# An antibody Fv against ribosomal protein uL18

The binder covers a patch of bacterial large ribosomal subunit protein uL18 made of the end of a helix, the loop that follows it and neighbouring strands. Lysines and an aspartate lie among small polar and hydrophobic residues. Every structure here is computed, and every outcome comes from comparing predicted interfaces rather than from measurement.

Target: MADKNIEKNKRARRRRRRVRGSVFGTAECPRLTVAKSLKNIFAQIVDDEKMVTLTAAASNSQNVKSELKKGMTKTEVALKVGEIIAQIAKSSGVNRVVFDRNKHRYHGRIKAVADGARKGGLEF

Starting design: VH: EVQLQQSGAELVRPGALVKLSCKASGFSITSVLMHWVKQRPEQGLEWIGWIDVKIRKTIYDPRFRGKASITADTSSNTAYLQLSSLTSEDAAVYYCATLIYRSGDLTDYWGQGTTLTVSA VL: DIQMTQSPSSLFASLGGKVTITCKASQDITKVLAWFQHKPGKGPRLLIHYASRLQPGIPSRFSGSGSGRDYSFSISNLEPEDIATYYCLQMFYLWTFGGGTKLEIK

The predicted pose of the binder on its target:
Amino acid sequence: MADKNIEKNKRARRRRRRVRGSVFGTAECPRLTVAKSLKNIFAQIVDDEKMVTLTAAASNSQNVKSELKKGMTKTEVALKVGEIIAQIAKSSGVNRVVFDRNKHRYHGRIKAVADGARKGGLEF
Amino acid sequence: EVQLQQSGAELVRPGALVKLSCKASGFSITSVLMHWVKQRPEQGLEWIGWIDVKIRKTIYDPRFRGKASITADTSSNTAYLQLSSLTSEDAAVYYCATLIYRSGDLTDYWGQGTTLTVSA
Amino acid sequence: DIQMTQSPSSLFASLGGKVTITCKASQDITKVLAWFQHKPGKGPRLLIHYASRLQPGIPSRFSGSGSGRDYSFSISNLEPEDIATYYCLQMFYLWTFGGGTKLEIK
């Protein structure tokens, strides 16, 4: 009886730890992290071992805005941000990342950034 | 050990076509962008384009559209640069190159270069 | 596409001296810029990436800085082995090399 509850709790803790552990970027596999606000979406690639941001793209930055079209939905903008961050990363030699949804649910704009990054060729 | 081994020097006639090769070892060409670069002493380094084999996309600098065609063969892990309608302006050293971000560092890999001579 | 203007096209300097090379981009490239050394008969060699990050094994007398559109590269305490042509490369969107700077040491 007690052994069953102990094993159930161990499995739950291992699952939660694996999720959090998998979002830690390494030198070989930097972290693609995404955050959103009401109007904007931000993506960056981070090397957690060296504690540096390797590159970033945001929906309100000049380099992203120049690739946006009039009338795009917030989700379409998020997709484009994902494509742009992937292009920049790959030009700089980053081909694989671990995706960090930054406590957001994996849907909507957050999923769109991930979809765009995969369309742009990042592996995760 | 990562290496890019390029094909040997070429001597070709004006108007001909040539296909240069770049064989990768130590990594898969599907995991990187493979770039081609032209080097002439007085014009320096010029980027020709890249191929992304994974997503089947090739992009060229506008100056090389219609001149260059970049392809790859995953079974031989080899990238190719085809140059058409050759002129004296195409005589140069051609490099294949890639960048790999690994182990906290960005590492550049270059082939040894292929010299193309165009004789009138 | 993104244009890169590198200055100067050539430099003469003394051993032990310092040189500075600049590159200006036609648009903001958010520090996604590298510096390469190229010697005759060899392939290019990466010295600095992300504007200021020195590659492993490259002496600290090499440095880079800049942001936005404006970038610089310096070599201090010049040595004979530094005779080469130096190029900036923007990697923000595709690749564009600067025109190069030929360094000669007298």
């Amino acid at each position: 009886m007690a052994d069953k509850n102990i094993e159930k709790n161990k499995r739950a803790r291992r699952r939660r730890r694996r999720v959090r552990g998998s979002v830690f970027g390494t030198a070989e596999c930097p972290r693609l992290t995404v955050a959103k606000s009401l109007k904007n979406i931000f993506a960056q690639i981070v090397d957690d071992e060296k504690m540096v941001t390797l590159t970033a793209a945001a929906s309100n930055s000049q380099n992203v805005k120049s690739e946006l079209k009039k009338g795009m939905t917030k989700t379409e903008v998020a997709l484009k941000v994902g494509e742009i961050i992937a292009q920049i990363a790959k030009s700089s030699g980053v081909n694989r990342v671990v995706f960090d949804r930054n406590k957001h649910r994996y849907h909507g704009r957050i999923k769109a950034v991930a979809d765009g990054a995969r369309k742009g060729g990042l592996e995760f | 050990e990562v290496q890019l081994q390029q094909s040997g020097a070429e001597l070709v006639r004006p108007g001909a076509l040539v296909k240069l090769s770049c064989k990768a070892s130590g990594f898969s060409i599907t995991s990187v962008l493979m770039h081609w670069v032209k080097q002439r002493p007085e014009q320096g380094l010029e980027w020709i384009g890249w191929i992304d084999v994974k997503i089947r996309k090739t992009i060229y600098d506008p100056r090389f559209r219609g001149k260059a065609s970049i392809t790859a063969d995953t079974s031989s892990n080899t990238a190719y640069l085809q140059l058409s309608s050759l002129t004296s302006e195409d005589a140069a050293v051609y490099y294949c190159a890639t960048l790999i971000y690994r182990s906290g560092d960005l590492t550049d890999y270059w082939g040894q270069g292929t010299t193309l001579t165009v004789s009138a | 596409d993104i244009q890169m203007t590198q200055s100067p096209s050539s430099l003469f300097a003394s051993l032990g001296g310092k040189v500075t090379i600049t590159c200006k981009a036609s648009q903001d490239i958010t520090k996604v810029l590298a510096w390469f050394q190229h010697k005759p008969g060899k392939g290019p060699r990466l010295l600095i990436h992300y504007a200021s990050r020195l590659q492993p094994g490259i002496p600290s007398r090499f440095s880079g800085s800049g942001s936005g559109r404006d970038y610089s590269f310096s070599i201090s305490n010049l040595e004979p082995e530094d005779i080469a042509t130096y190029y900036c490369l923007q990697m923000f969107y595709l690749w564009t090399f600067g025109g190069g700077t030929k360094l000669e040491i007298k």

The prefixes H: and L: mark the binder's heavy and light chains, and unprefixed residues belong to the target. Numbering runs sequentially along each chain rather than following an antibody scheme.

## The first heavy-chain loop and other contact sites

Would changing H:serine 31 to glycine, L:tyrosine 50 to proline and L:tyrosine 93 to phenylalanine outperform the starting design? H:Ser31 makes a backbone hydrogen bond to Asn95, L:Tyr50 rests on Leu54, and L:Tyr93 has no lasting contact.

No, the two are predicted to roughly tie, so the starting design stays. H:Gly31 keeps the bond, which needs no side chain, while L:Pro50 meets Val52 and L:Phe93 reaches Asn63. Gains and losses may cancel.

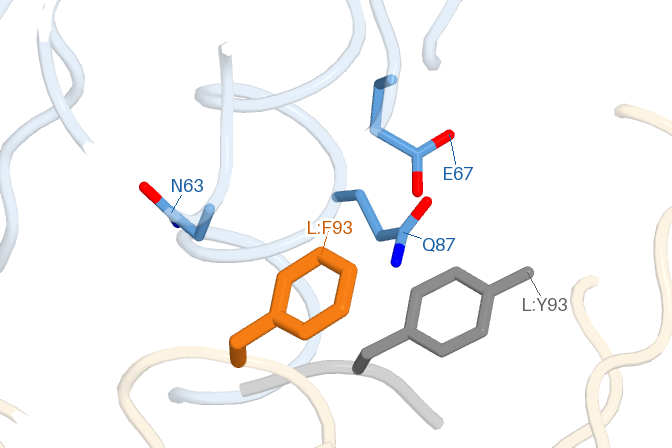
L:tyrosine 93 to phenylalanine near Asn63, Glu67 and Gln87, with the old side chain gray, the new one orange and target residues blue. Only one of the repeated predictions is pictured each time, with dashes for its possible hydrogen bonds; only those that persist from model to model count as bonds in the text.

Does changing H:valine 32 to isoleucine, H:leucine 33 to phenylalanine and H:isoleucine 100 to glutamine damage binding? H:Leu33 lies against Lys90, while H:Val32 and H:Ile100 only graze Asn95 and Gly93, respectively.

It does; predicted binding suffers badly, and the candidate cannot be placed reliably. Added bulk may crowd the interface, but no single replacement can be blamed.

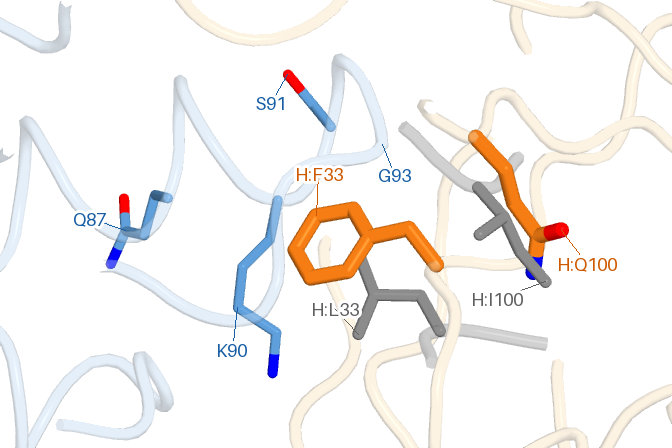
H:leucine 33 to phenylalanine and H:isoleucine 100 to glutamine, with Gln87, Lys90, Ser91 and Gly93.

How does H:leucine 33 to arginine fare on its own, replacing the side chain that leans on Lys90?

It fares worse in the prediction, with no dependable pose. A long, positive side chain probably sits poorly beside a positive lysine.

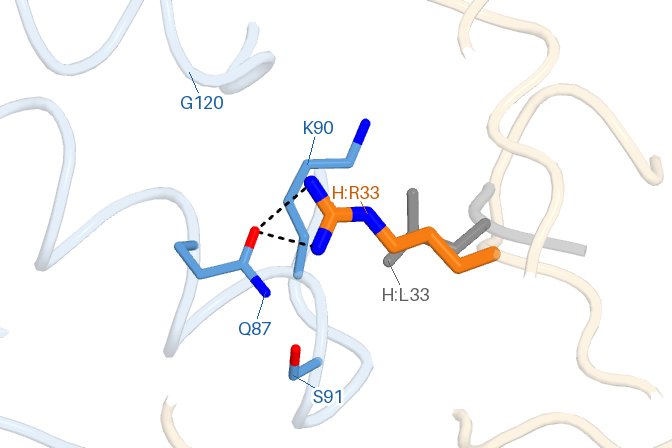
H:leucine 33 to arginine, with Gln87, Lys90, Ser91 and Gly120.

Would H:leucine 33 to proline, at the same contact with Lys90, hurt binding?

No, it is predicted to help, and this becomes the best design so far. H:Pro33 still meets Lys90. H:Trp50 now settles against Lys90 and Ser91, and H:Val32 against Asn95, though H:Ser31 loses its hydrogen bond. A compact, uncharged ring may let its neighbours come closer, which also fits the poorer results with larger residues here.

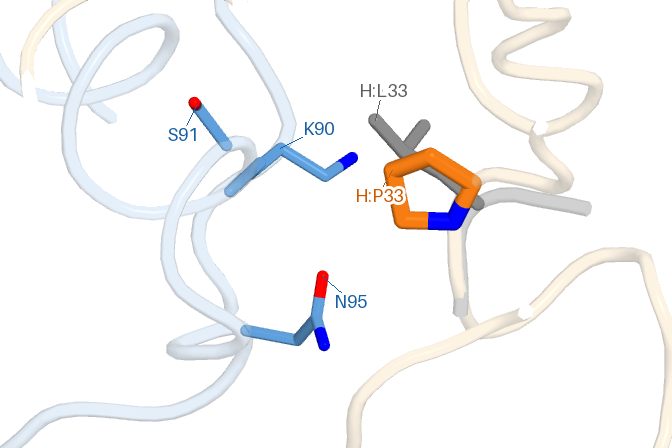
H:leucine 33 to proline, with Lys90, Ser91 and Asn95.

## The light chain beside the target's strands

Would changing L:valine 32 to leucine, L:arginine 53 to phenylalanine and L:tyrosine 93 to valine outperform the best design so far? L:Arg53 lies against the like-charged Lys50. L:Val32 skims Leu54 and Ser92, and L:Tyr93 skims Gln87 and Ser91.

Yes, it is predicted to, and all three replacements carry forward. L:Phe53 rests on Val52, L:Leu32 adds faint contacts with Thr55 and Ile88, and L:Val93 brushes Ser91. Less charge repulsion or better hydrophobic contact could each contribute, but their effects are not separated.

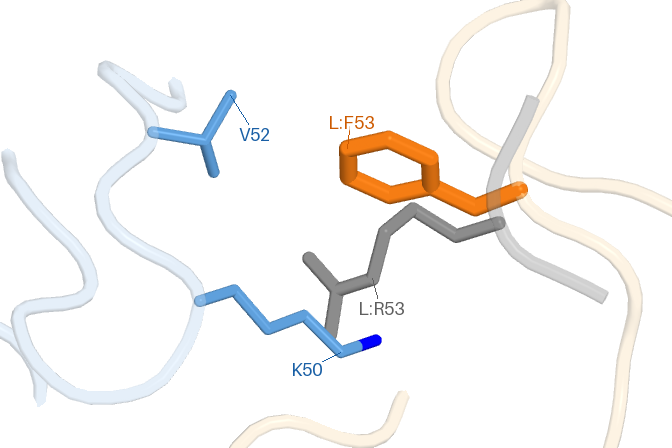
L:arginine 53 to phenylalanine, with Lys50 and Val52.

## Around the third heavy-chain loop

Does changing H:tyrosine 101 to leucine, H:serine 103 to lysine and L:tryptophan 95 to serine damage binding? H:Tyr101 nestles against Pro30, Leu54 and Val94, hydrogen-bonds to Asp47 and pairs backbones with Gly93. H:Ser103 pairs backbones with Glu28, and L:Trp95 hydrogen-bonds to the backbone of Ser91.

It does; predicted binding falls steeply, and no trustworthy pose emerges. Leucine cannot supply tyrosine's side-chain hydrogen bond, and serine lacks tryptophan's reach. Either loss could matter, as could the added lysine.

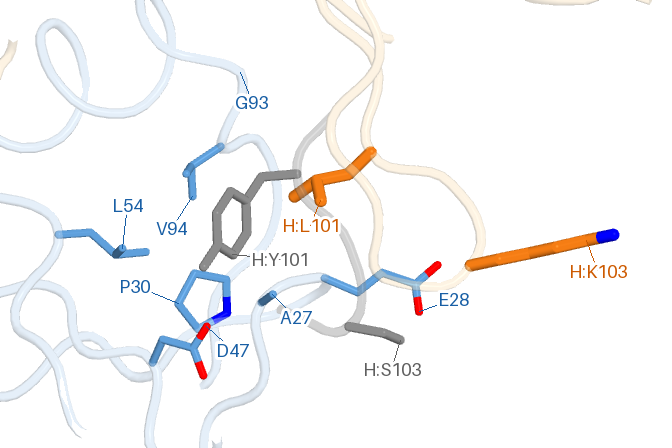
H:tyrosine 101 to leucine and H:serine 103 to lysine, with Glu28, Pro30, Asp47, Leu54, Gly93 and Val94.

How does H:leucine 106 to tyrosine fare against the best design so far? The leucine makes only glancing contact with Ser92 and Gly93.

It is predicted to fare far worse. H:Tyr106 presses on Ser92, H:His35 bonds to the backbone of Ser91, and H:Lys54 trades Gly121 for a salt bridge with Glu123. Meanwhile H:Val32 leaves Asn95 and H:Trp50 leaves Lys90. The larger ring may shift the binder, though these mixed changes do not readily explain so large a drop.

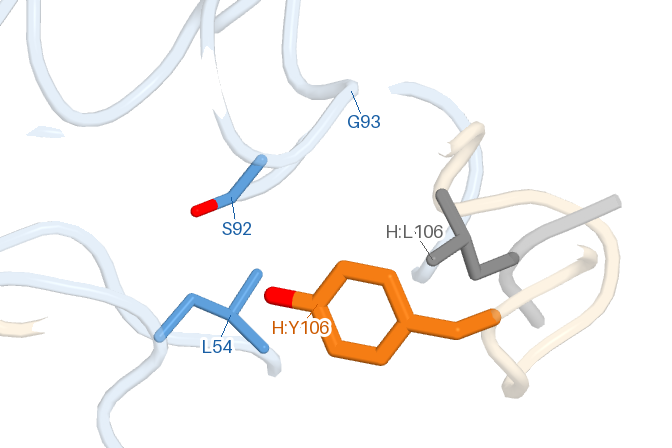
H:leucine 106 to tyrosine, with Leu54, Ser92 and Gly93.

Would changing H:aspartate 52 to proline, H:glycine 104 to arginine and H:leucine 106 to proline hurt binding? H:Asp52 forms a salt bridge with Lys90, H:Gly104 makes a backbone hydrogen bond to Lys50, and H:Leu106 grazes Ser92 and Gly93.

Yes, it is predicted to hurt greatly, leaving the pose uncertain. The candidate removes one lysine's partner, puts positive charge near the other and adds prolines that may distort two loops. Any of these could be responsible.

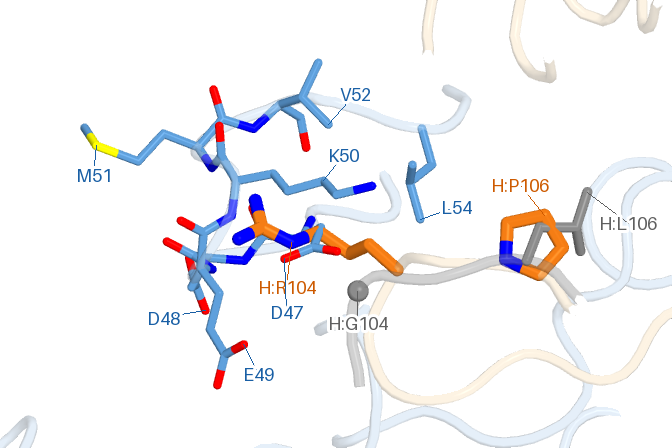
H:glycine 104 to arginine and H:leucine 106 to proline, laid onto the earlier design's pose, with Asp47, Lys50, Val52 and Leu54.

Would H:serine 103 to glycine outperform the best design so far? The serine's backbone hydrogen-bonds to that of Glu28.

No, the prediction is about level, and the serine stays. H:Gly103 merely brushes Ala27 and Glu28, suggesting that the lost bond contributes little.

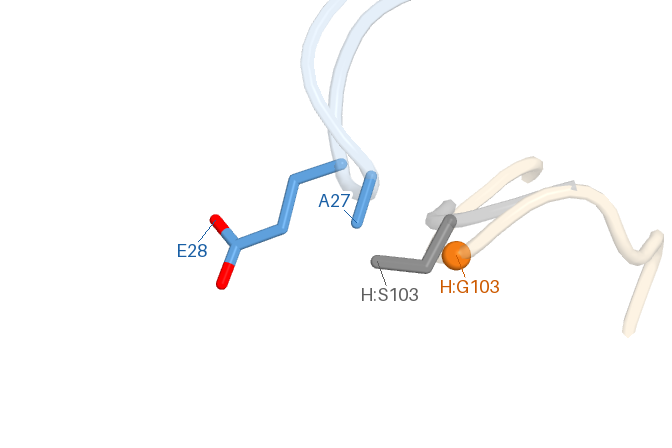
H:serine 103 to glycine, with Ala27 and Glu28.

Does H:leucine 99 to histidine damage binding? The leucine sits loosely by Ser91, Ser92, Gly93 and Asn95.

It does not; predicted binding is about the same, and the leucine stays. H:His99 bonds to the backbones of Ser91 and Gly93 and lies against Ser92 and Gly93. H:Arg102 gains contact with Glu28 and H:Ser103 with Ala27, while L:Met91 loses its backbone bond to Ser91. The cost of burying a polar ring may offset the new bonds.

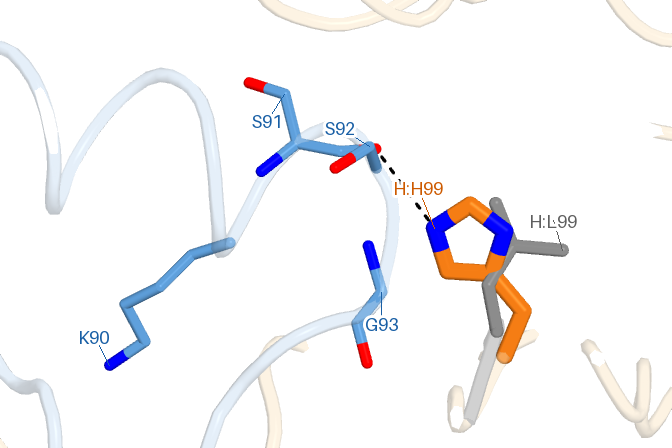
H:leucine 99 to histidine, with Lys90, Ser91, Ser92 and Gly93.

## The light-chain loops and the helix around Ser91

How does the candidate changing L:phenylalanine 53 to arginine, L:valine 93 to serine and L:leucine 94 to glycine fare? L:Phe53 rests on Val52, L:Val93 skims Ser91, and L:Leu94 makes a backbone hydrogen bond to Ser91.

It fares about equally in the prediction and is not kept. L:Arg53 only grazes Val52, L:Ser93 still skims Ser91, and L:Gly94 keeps the bond. H:Ser103 gains a backbone bond to Ala27, while H:Gly104 loses its bond to Lys50. Arginine's return without a clear penalty cautions against crediting the earlier gain to L:Phe53 alone.

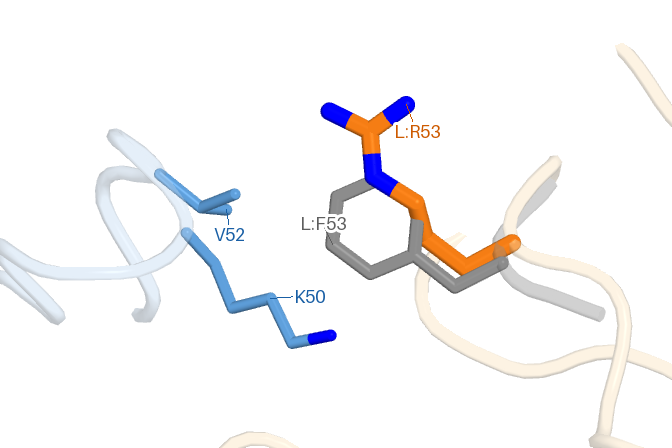
L:phenylalanine 53 to arginine, with Lys50 and Val52.

Would L:leucine 32 to glutamate hurt binding? The leucine lightly touches Leu54, Thr55, Ile88 and Ser92.

Yes, it is predicted to hurt severely, and the model finds no convincing placement. A carboxylate would probably lose its water here without finding a positive partner. Even a lightly contacting position can be chemically demanding.

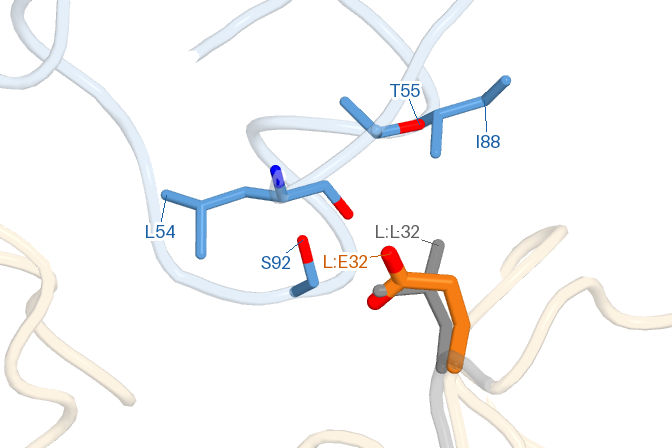
L:leucine 32 to glutamate, laid onto the earlier design's pose, with Leu54, Thr55, Ile88 and Ser92.

Would L:leucine 94 to phenylalanine outperform the best design so far? The leucine's contact is its backbone hydrogen bond to Ser91.

Yes, it is predicted to, and the replacement is kept. L:Phe94 retains that bond and lays its ring against Gln87, although L:Met91 loses its backbone bond to Ser91. The ring likely covers helix surface that neither leucine nor glycine uses.

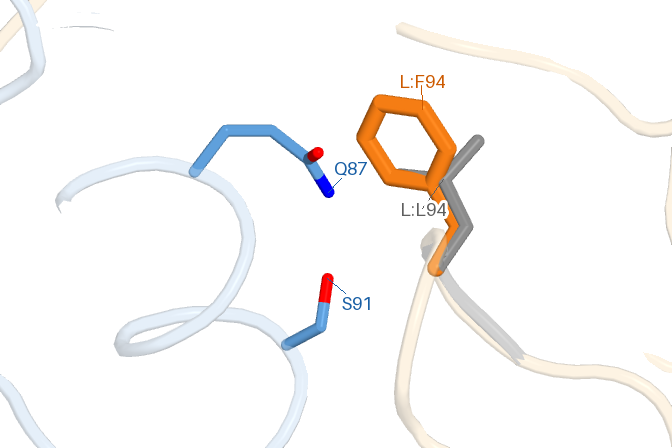
L:leucine 94 to phenylalanine, with Gln87 and Ser91 and the old binder laid onto the new pose.

Does H:tryptophan 50 to glutamine damage binding? The tryptophan lies across Lys90 and Ser91.

It does; predicted binding suffers heavily, so the tryptophan stays. H:Gln50 hardly reaches Ser91, and new contacts of H:Tyr101 with Gly93 and L:Tyr50 with Thr53 do not compensate. The broad aromatic face probably supports the lysine's long side chain in a way glutamine cannot.

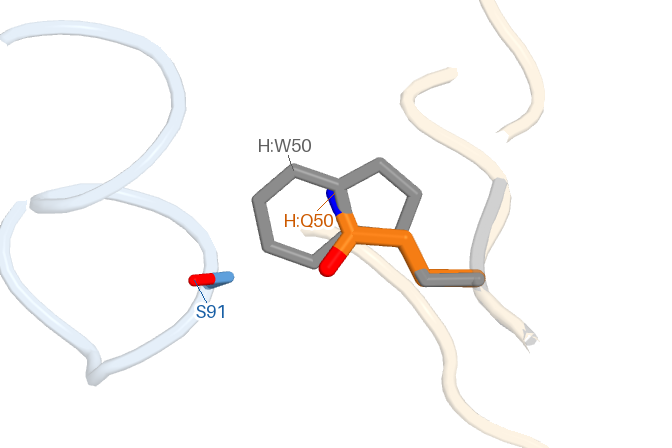
H:tryptophan 50 to glutamine, with Ser91 and the old binder laid onto the new pose.

## What this surface wants from a binder

The best design overall carries H:Pro33, L:Leu32, L:Phe53, L:Val93 and L:Phe94. Its interface is modelled with confidence, and it is predicted to bind far better than the starting design.

Final design: VH: EVQLQQSGAELVRPGALVKLSCKASGFSITSVPMHWVKQRPEQGLEWIGWIDVKIRKTIYDPRFRGKASITADTSSNTAYLQLSSLTSEDAAVYYCATLIYRSGDLTDYWGQGTTLTVSA VL: DIQMTQSPSSLFASLGGKVTITCKASQDITKLLAWFQHKPGKGPRLLIHYASFLQPGIPSRFSGSGSGRDYSFSISNLEPEDIATYYCLQMFVFWTFGGGTKLEIK

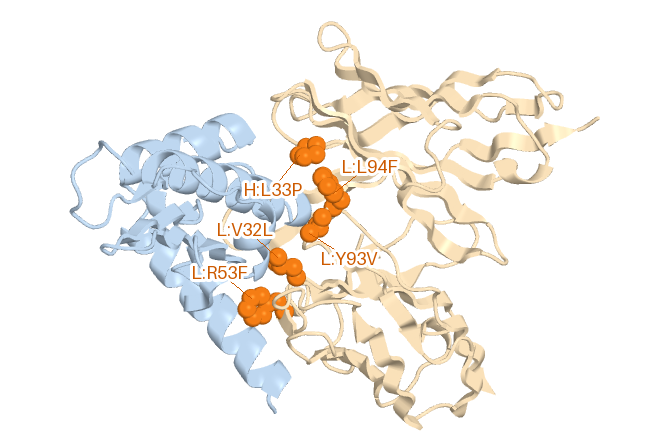
The whole final complex, with the target pale blue, the binder pale orange and side chains that differ from the start as orange spheres.

The predictions favor surrounding Lys90 with compact H:Pro33, aromatic H:Trp50 and acidic H:Asp52. Along the same helix, they favor rings: L:Phe94 on Gln87, L:Phe92 on Ile88 and L:Trp95 bonding to the backbone of Ser91.

Toward the strands, H:Tyr101 combines hydrophobic contact with a hydrogen bond to Asp47, H:Asp105 pairs with Lys50, and L:Tyr50 and L:Phe53 cover Val52. Several of these roles, including those of H:Asp52 and H:Tyr101, are inferred from modelled contacts without a single replacement to confirm them. H:99 and H:103 appear more tolerant.

The predictions favor keeping L:32 hydrophobic and avoiding negative charge there, a long positive side chain at H:33, a bulky ring at H:106 and the loss of the aromatic face at H:50.